# Mutating a minibinder against a DUF3168 protein

The starting design is an 86-residue minibinder that rests its second and third helices against the target, a DUF3168 domain-containing protein from Pectobacteriaceae. Every structure and outcome here is computed, and none is measured.

Target: MTEDDIYPLLGKLAHGRVYAYAVPCCDYHAPHQKHPFILFSLSQENNYNASQQLTSQKVTVSADCYAYTVAEARALREQVRAALAVLQPNKTVEYNDFDVEYEKFRMTLEVDVVR

Starting design: SSQDEKAEAIRVALASAGMDNPEKVVRFAKALLKARNEDEKAEAVENLEALKEVQENIMRRKGASEEKIQYLMNLFDEVIELLKAQ

Here is the predicted structure of the unmutated complex.
Amino acid sequence: MTEDDIYPLLGKLAHGRVYAYAVPCCDYHAPHQKHPFILFSLSQENNYNASQQLTSQKVTVSADCYAYTVAEARALREQVRAALAVLQPNKTVEYNDFDVEYEKFRMTLEVDVVR
Amino acid sequence: SSQDEKAEAIRVALASAGMDNPEKVVRFAKALLKARNEDEKAEAVENLEALKEVQENIMRRKGASEEKIQYLMNLFDEVIELLKAQ
């Protein structure tokens, strides 16, 4: 599972302001506007047997939902949850924070997908 | 103004608690205090209360004293009440 599997699920959210890992240089002003946006990332944990053969993988998809208002940031996170439900995640975790650089609430959803 | 004094007190309290970028937190709060009608005020109150809660959680994770936490929380409450009274 890669970013190309995730972007189609999220890409319509936040009026298309959805980025993998970082905001591109050509959009570097957008995070400082009042407009909401989503950053997502993937990480992977591989499990091997005694013969060094891959036996399972856990992919964690992390989506940070940035918005100027708490209500909007929470609503975006729920839209992300609905969009990622197709992956049938084994576990979800939420974080609530305020990002001082973007001056926005950051509401995060992490989903674990075991394959 | 009284809002400016409260905002400066919040900035100082954040700085004394070792919080990152207290100026930017206060800038965000000051923008909310510019609410001009009842719908904007209701939204600003909701966001100030959420900001208060997030700052409290960060202070506790950093091990700030209960005295510092309550002092900051009281300052947020005073600002929220000033906004409601406008």

On binder helix 2, Phe28 lies among target Tyr68, Phe98, Glu103 and Phe105, while Lys24 and Arg27 form salt bridges with target Glu101 and Glu103, respectively. Binder Lys24 and loop residue Asn21 both touch target Val100.

On helix 3, Asn47 meets target Thr69 and Phe105 and hydrogen-bonds to the backbone of target Val70. Binder Glu46, Ala50, Leu51 and Val54 spread across target Val70, Phe105, Phe98 and Asp97.

Each step mutates the reference, meaning the best binder so far.

## Step 1: Phe28→Gln and Glu46→Tyr

Do Phe28→Gln and Glu46→Tyr make the binder stick better?

Result: No, predicted binding is worse. In the reference, Phe28 sits among the target's aromatic rings and Glu46 touches target Val70. The variant cannot be placed reliably. Polar glutamine may suit those rings poorly, but either mutation could be responsible.

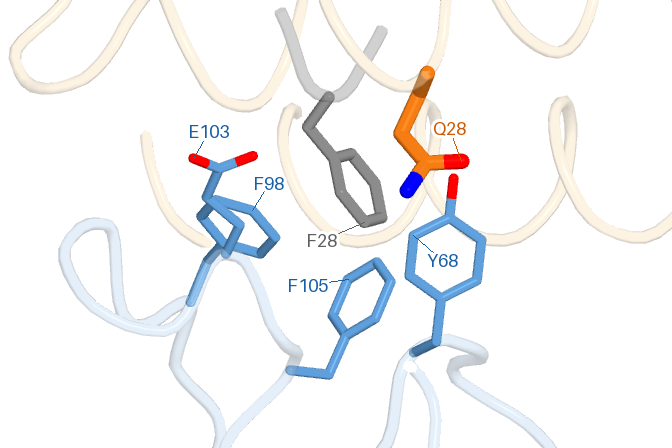
Phe28→Gln overlaid on the reference pose near target Tyr68, Phe98, Glu103 and Phe105, with the old side chain gray, the new orange and target residues blue. Only one of the repeated predictions is pictured each time, with dashes for its possible hydrogen bonds; the text follows the consensus of the predictions, so the two can differ.

## Step 2: Lys24→His and Asn47→Tyr

Evaluate Lys24→His with Asn47→Tyr: better binder, worse binder, or equivalent?

Result: A worse binder is predicted, with no dependable pose. Histidine, usually neutral, is unlikely to keep Lys24's salt bridge to target Glu101, and tyrosine may be too large where Asn47 reaches the target backbone.

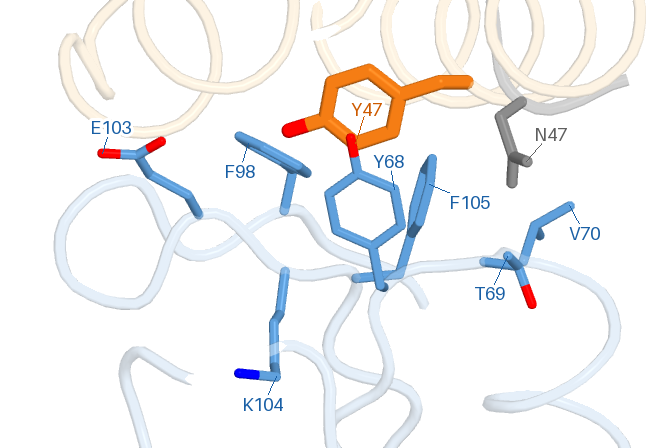
Asn47→Tyr overlaid on the reference pose, with target residues including Thr69, Val70 and Phe105.

## Step 3: Arg27→Glu and Asn47→His

Suppose Arg27→Glu and Asn47→His are introduced. What happens to binding?

Result: It is expected to weaken. The new contacts are uncertain, but glutamate may repel target Glu103, Arg27's former partner, and histidine may miss Asn47's hydrogen bond to target Val70.

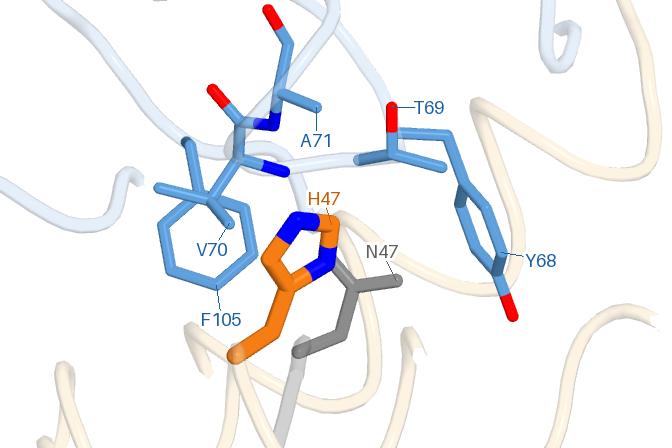
Asn47→His overlaid on the reference pose near target Tyr68, Thr69, Val70, Ala71 and Phe105.

## Step 4: Arg27→Tyr

Does Arg27→Tyr alone strengthen binding?

Result: No, modelled binding worsens, and no clear pose emerges. Tyrosine cannot replace arginine's salt bridge to target Glu103, so this single mutation suggests that the charge pair matters.

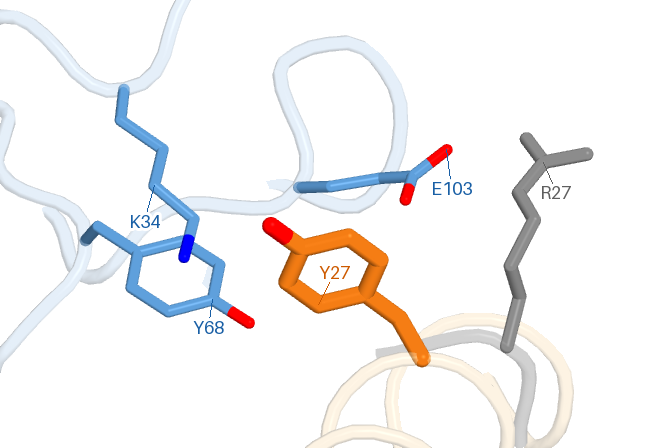
Arg27→Tyr overlaid on the reference pose near target Lys34, Tyr68 and Glu103.

## Step 5: Glu46→Met and Val54→Gly

Is a binder with Glu46→Met and Val54→Gly better, worse, or equivalent?

Result: Worse, by prediction, and its placement is unresolved. In the reference, Glu46 touches target Val70, and Val54 covers target Asp97 and Phe98. Glycine removes that cover and may loosen helix 3, though methionine could also contribute.

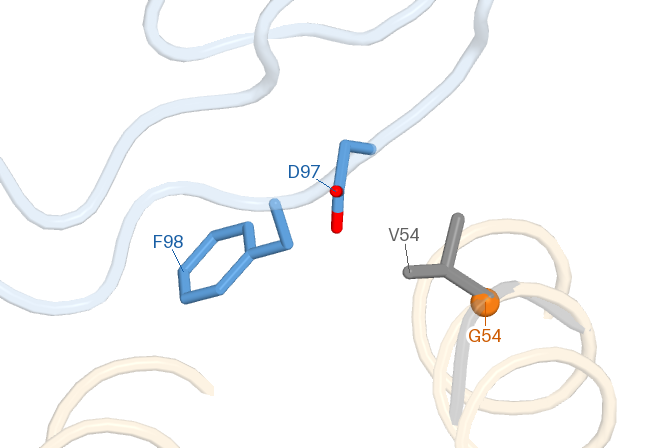
Val54→Gly overlaid on the reference pose beside target Asp97 and Phe98.

## Step 6: Phe28→Pro

Suppose the binder carries Phe28→Pro. How does binding respond?

Result: It is predicted to improve, and this variant becomes the reference. Phe28's contacts with target Tyr68, Phe98, Glu103 and Phe105 disappear, and proline makes no lasting ones. The binder shifts, bringing Lys24 against target Phe98 and Leu51 against target Phe105. Meanwhile, Lys24 loses its salt bridge to target Glu101, and Val54 leaves target Phe98.

The new packing may compensate, but proline usually strains a helix, and the contacts do not clearly explain the gain.

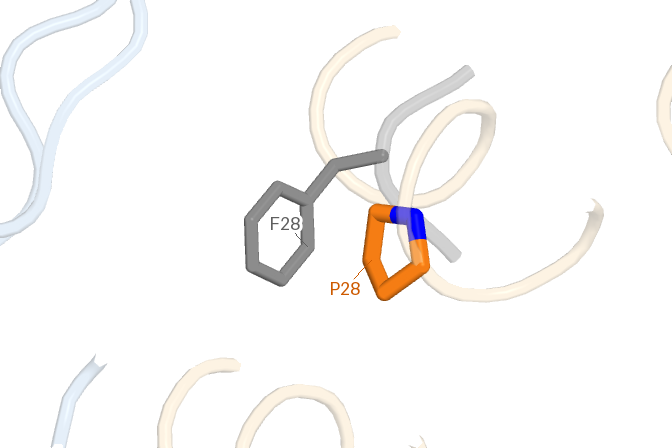
Phe28→Pro with the previous binder overlaid on the new pose and no target residue near enough to draw.

## Step 7: Pro28→Phe and Leu32→Gln

Do Pro28→Phe and Leu32→Gln help the binder hold the target?

Result: Yes, predicted binding improves greatly, and both mutations carry forward. Neither old residue has a steady partner. Now Phe28 nestles against target Tyr68, Phe98 and Phe105, while Gln32, a turn along helix 2, hydrogen-bonds to that same tyrosine. Binder Lys24 moves from target Phe98 to Val100, binder Leu51 leaves target Phe105, and binder Glu53 loses a salt bridge to target Arg74.

Because Phe28 is restored, Leu32→Gln alone accounts for the advantage over the starting design. Its amide plausibly secures the edge of the aromatic patch with a bond that leucine cannot make.

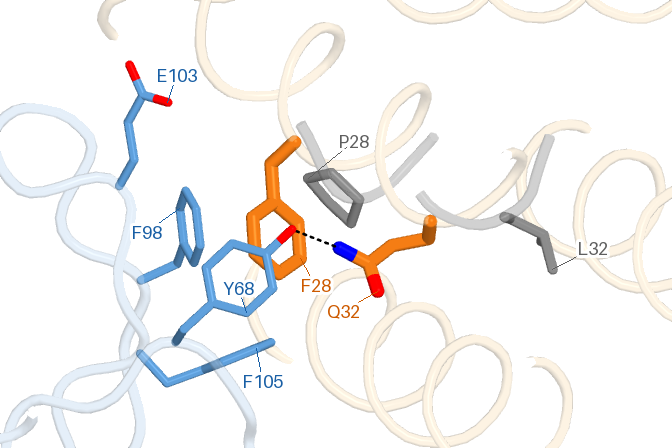
Pro28→Phe and Leu32→Gln near target Tyr68, Phe98, Glu103 and Phe105, with the previous binder overlaid on the new pose.

## Step 8: Arg27→Met and Glu53→Val

Evaluate Arg27→Met with Glu53→Val: better, worse, or equivalent?

Result: A far worse binder is predicted, without a trustworthy pose. Glu53 only grazes target Arg74, whereas Arg27 pairs with target Glu103. Losing that pair to uncharged methionine seems the likelier cause, although valine is also a poor helix former.

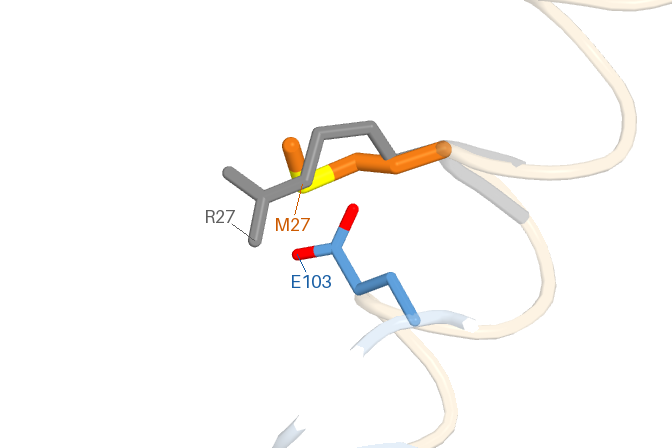
Arg27→Met overlaid on the reference pose beside target Glu103.

## Step 9: Leu51→Arg and Arg61→Ser

Suppose helix 3 receives Leu51→Arg and Arg61→Ser. What happens to binding?

Result: It is expected to weaken sharply. In the reference, Leu51 rests on target Phe98, and Arg61 scarcely reaches target Asp97. The variant's pose is uncertain, but burying a charge at the hydrophobic position 51 is plausibly costly.

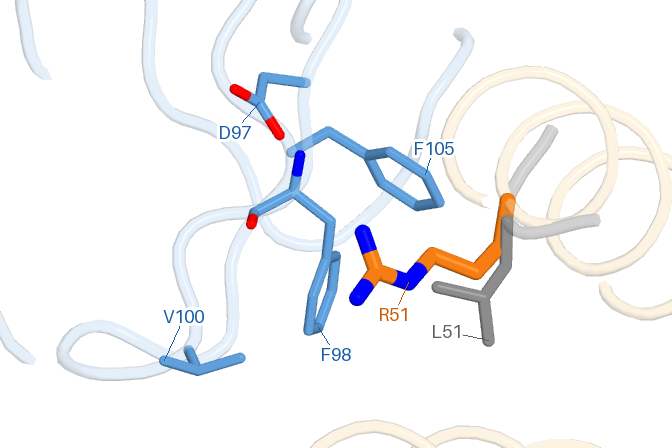
Leu51→Arg overlaid on the reference pose near target Asp97, Phe98, Val100 and Phe105.

## Step 10: Gln32→Tyr and Glu53→Arg

Do Gln32→Tyr and Glu53→Arg tighten binding?

Result: No, computed binding is much worse, and no reliable arrangement appears. A bulky ring may disrupt Gln32's hydrogen bond to target Tyr68. Arginine may also repel target Arg74, which binder Glu53 brushes in the reference.

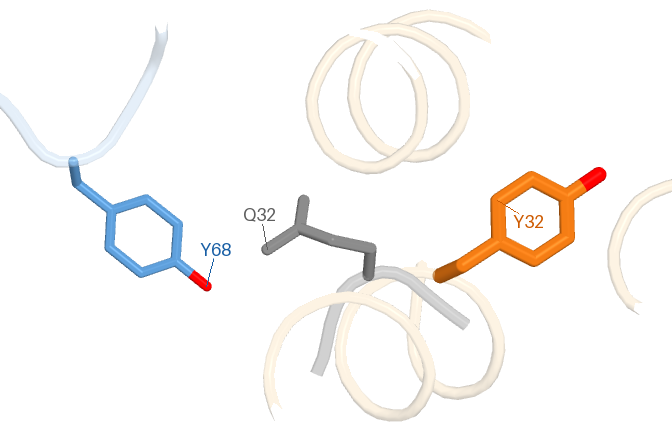
Gln32→Tyr overlaid on the reference pose beside target Tyr68.

## Step 11: Asn47→Tyr

Is the binder better, worse, or equivalent with Asn47→Tyr alone?

Result: Far worse, according to the prediction, with no settled pose. Compact asparagine fits against target Thr69 and Phe105 while bonding to the backbone of target Val70. Tyrosine probably cannot match that geometry, and here no second mutation shares the blame.

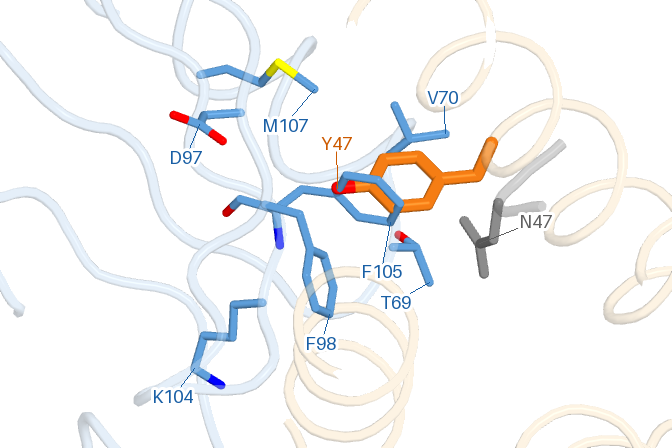
Asn47→Tyr overlaid on the reference pose, with target residues including Thr69, Val70, Phe98 and Phe105.

## Step 12: Arg27→Asp and Glu43→Arg

Suppose Arg27→Asp and Glu43→Arg are made together. How does binding change?

Result: It is predicted to fall steeply. Position 43, on helix 3, touches target Thr69 with either side chain. Asp27, however, loses the salt bridge to target Glu103 and finds no stable partner, making it the stronger suspect.

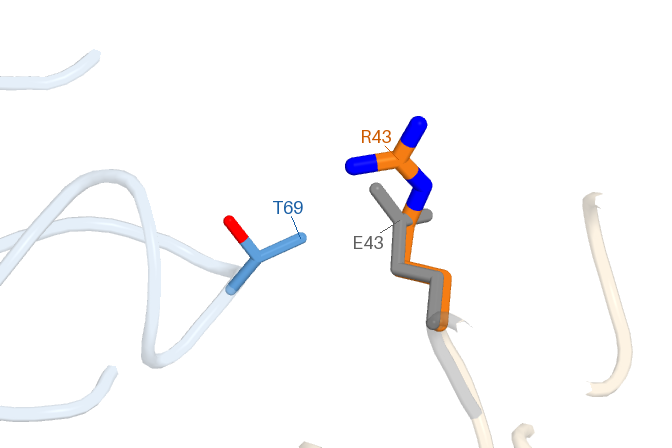
Glu43→Arg beside target Thr69.

## Step 13: Lys24→Arg

Does Lys24→Arg make the binder stick better?

Result: No, predicted binding stays roughly where it is, so the reference keeps lysine. Arginine preserves the contact with target Val100, lies against target Glu103, forms salt bridges with target Glu101 and Glu103, and hydrogen-bonds to the Glu101 backbone. The cost of shedding water and immobilizing the side chain may offset these additions.

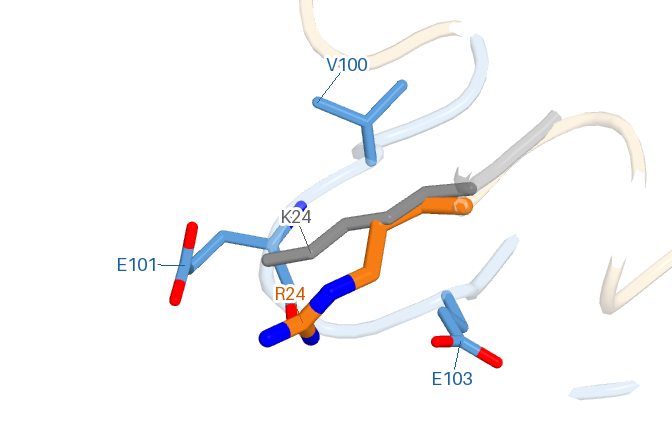
Lys24→Arg beside target Val100, Glu101 and Glu103.

## Step 14: Ala31→Met and Asn47→Asp

Evaluate Ala31→Met with Asn47→Asp: better, worse, or equivalent?

Result: A much worse binder is predicted, and its contacts are unresolved. Ala31, on helix 2, just reaches target Tyr68, so methionine might crowd that ring. Aspartate matches Asn47 in size but adds a charge and lacks the amide hydrogen-bond donor, which may spoil the fit at target Val70.

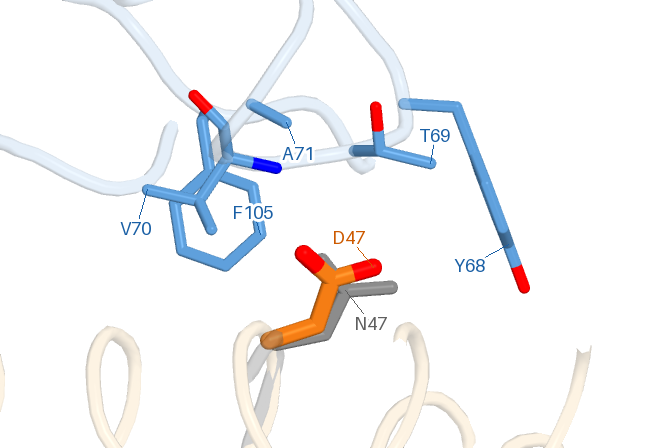
Asn47→Asp overlaid on the reference pose near target Tyr68, Thr69, Val70, Ala71 and Phe105.

## Step 15: Val25→Ile and Phe28→Ile

Suppose helix 2 receives Val25→Ile and Phe28→Ile. What happens to binding?

Result: It is expected to weaken greatly, leaving no dependable pose. In the reference, Val25 skims target Val100, while Phe28 meets target Tyr68, Phe98 and Phe105. Branched isoleucine may fit these rings poorly. Still, Ile25 could contribute, and the proline variant shows that a shifted pose can manage without Phe28.

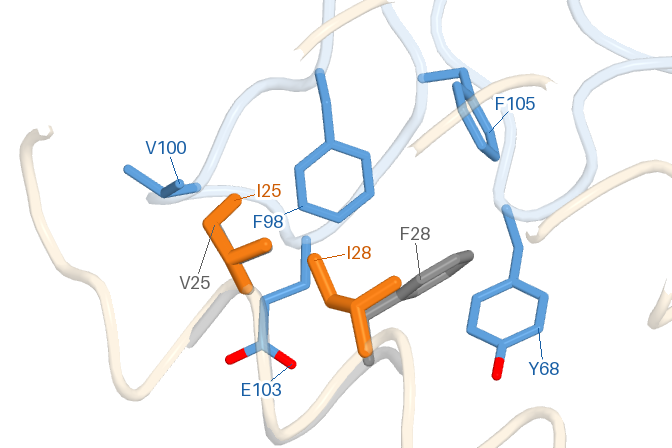
Phe28→Ile and Val25→Ile overlaid on the reference pose near target Tyr68, Phe98, Val100, Glu103 and Phe105.

## Step 16: Asp20→Lys and Ile58→Lys

Do Asp20→Lys and Ile58→Lys strengthen binding?

Result: Yes, modelled binding improves, and both mutations enter the reference. Loop position 20 only brushes target Val100, before and after. On helix 3, Ile58 hardly reaches target Asp97, whereas Lys58 forms a salt bridge with it and hydrogen-bonds to the backbone of target Phe98. Binder Lys24 also gains contact with target Glu103.

Lysine's reach and charge make position 58 the likelier contributor, but neither mutation is tested alone.

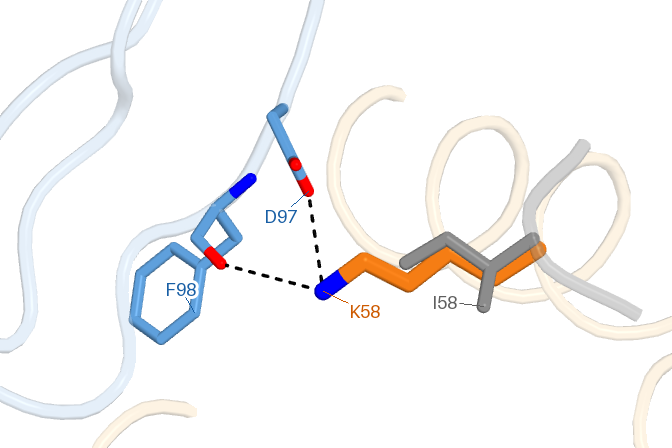
Ile58→Lys beside target Asp97 and Phe98.

## Step 17: Lys24→Tyr and Asn47→Ser

Is a binder with Lys24→Tyr and Asn47→Ser better, worse, or equivalent?

Result: Far worse, by prediction, and it cannot be placed with confidence. Tyrosine removes a positive charge beside target Val100 and Glu103. Serine may be too short to reproduce Asn47's packing and its hydrogen bond to target Val70.

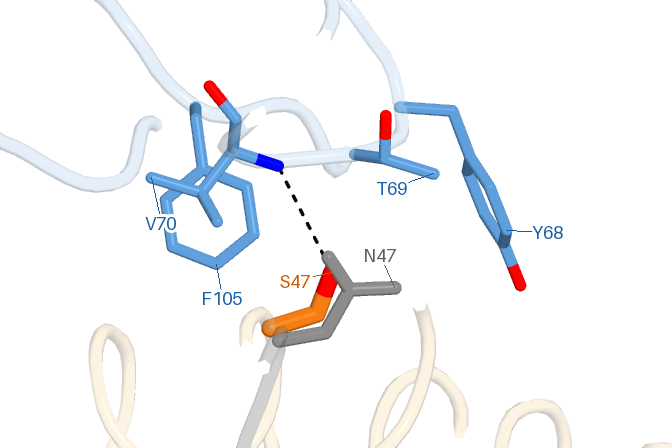
Asn47→Ser near target Tyr68, Thr69, Val70 and Phe105.

## What this target wants from a binder

The best design comes from step 16. It differs from the start by Asp20→Lys, Leu32→Gln and Ile58→Lys, and is predicted to bind far better, with a confidently modelled interface.

Final design: SSQDEKAEAIRVALASAGMKNPEKVVRFAKAQLKARNEDEKAEAVENLEALKEVQENKMRRKGASEEKIQYLMNLFDEVIELLKAQ

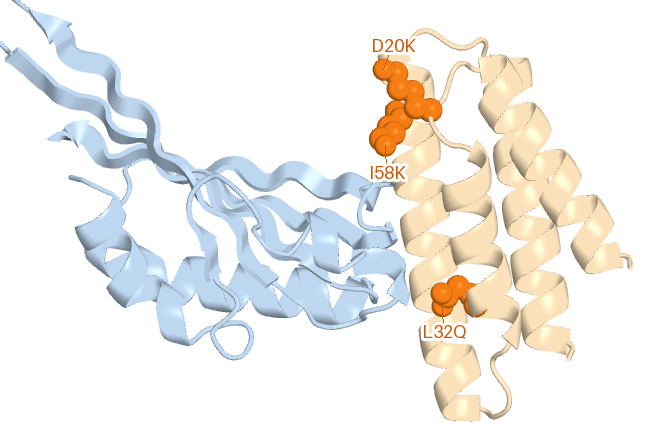
The final complex, with the target pale blue, the binder pale orange and side chains that differ from the start as orange spheres.

The predictions favor a hydrophobic center, with binder Phe28 against target Tyr68, Phe98 and Phe105, and binder Ala50, Leu51 and Val54 across target Val70, Phe105 and Phe98. Around it, they favor precisely placed polar groups: Asn47's small, neutral amide at the backbone of target Val70, Gln32's amide at target Tyr68, and Arg27's positive charge at target Glu103. Single-residue comparisons support all three polar choices. Lys58 opposite target Asp97 also looks useful, though it is tested only alongside Lys20. At binder position 24, lysine and arginine serve about equally, so extra contacts need not mean stronger predicted binding.

The predictions argue against replacing Arg27 or Asn47. More tentatively, because the evidence comes from paired mutations, they disfavor glutamine or isoleucine at binder position 28, a bulky ring at 32, a charge at 51 and glycine at 54.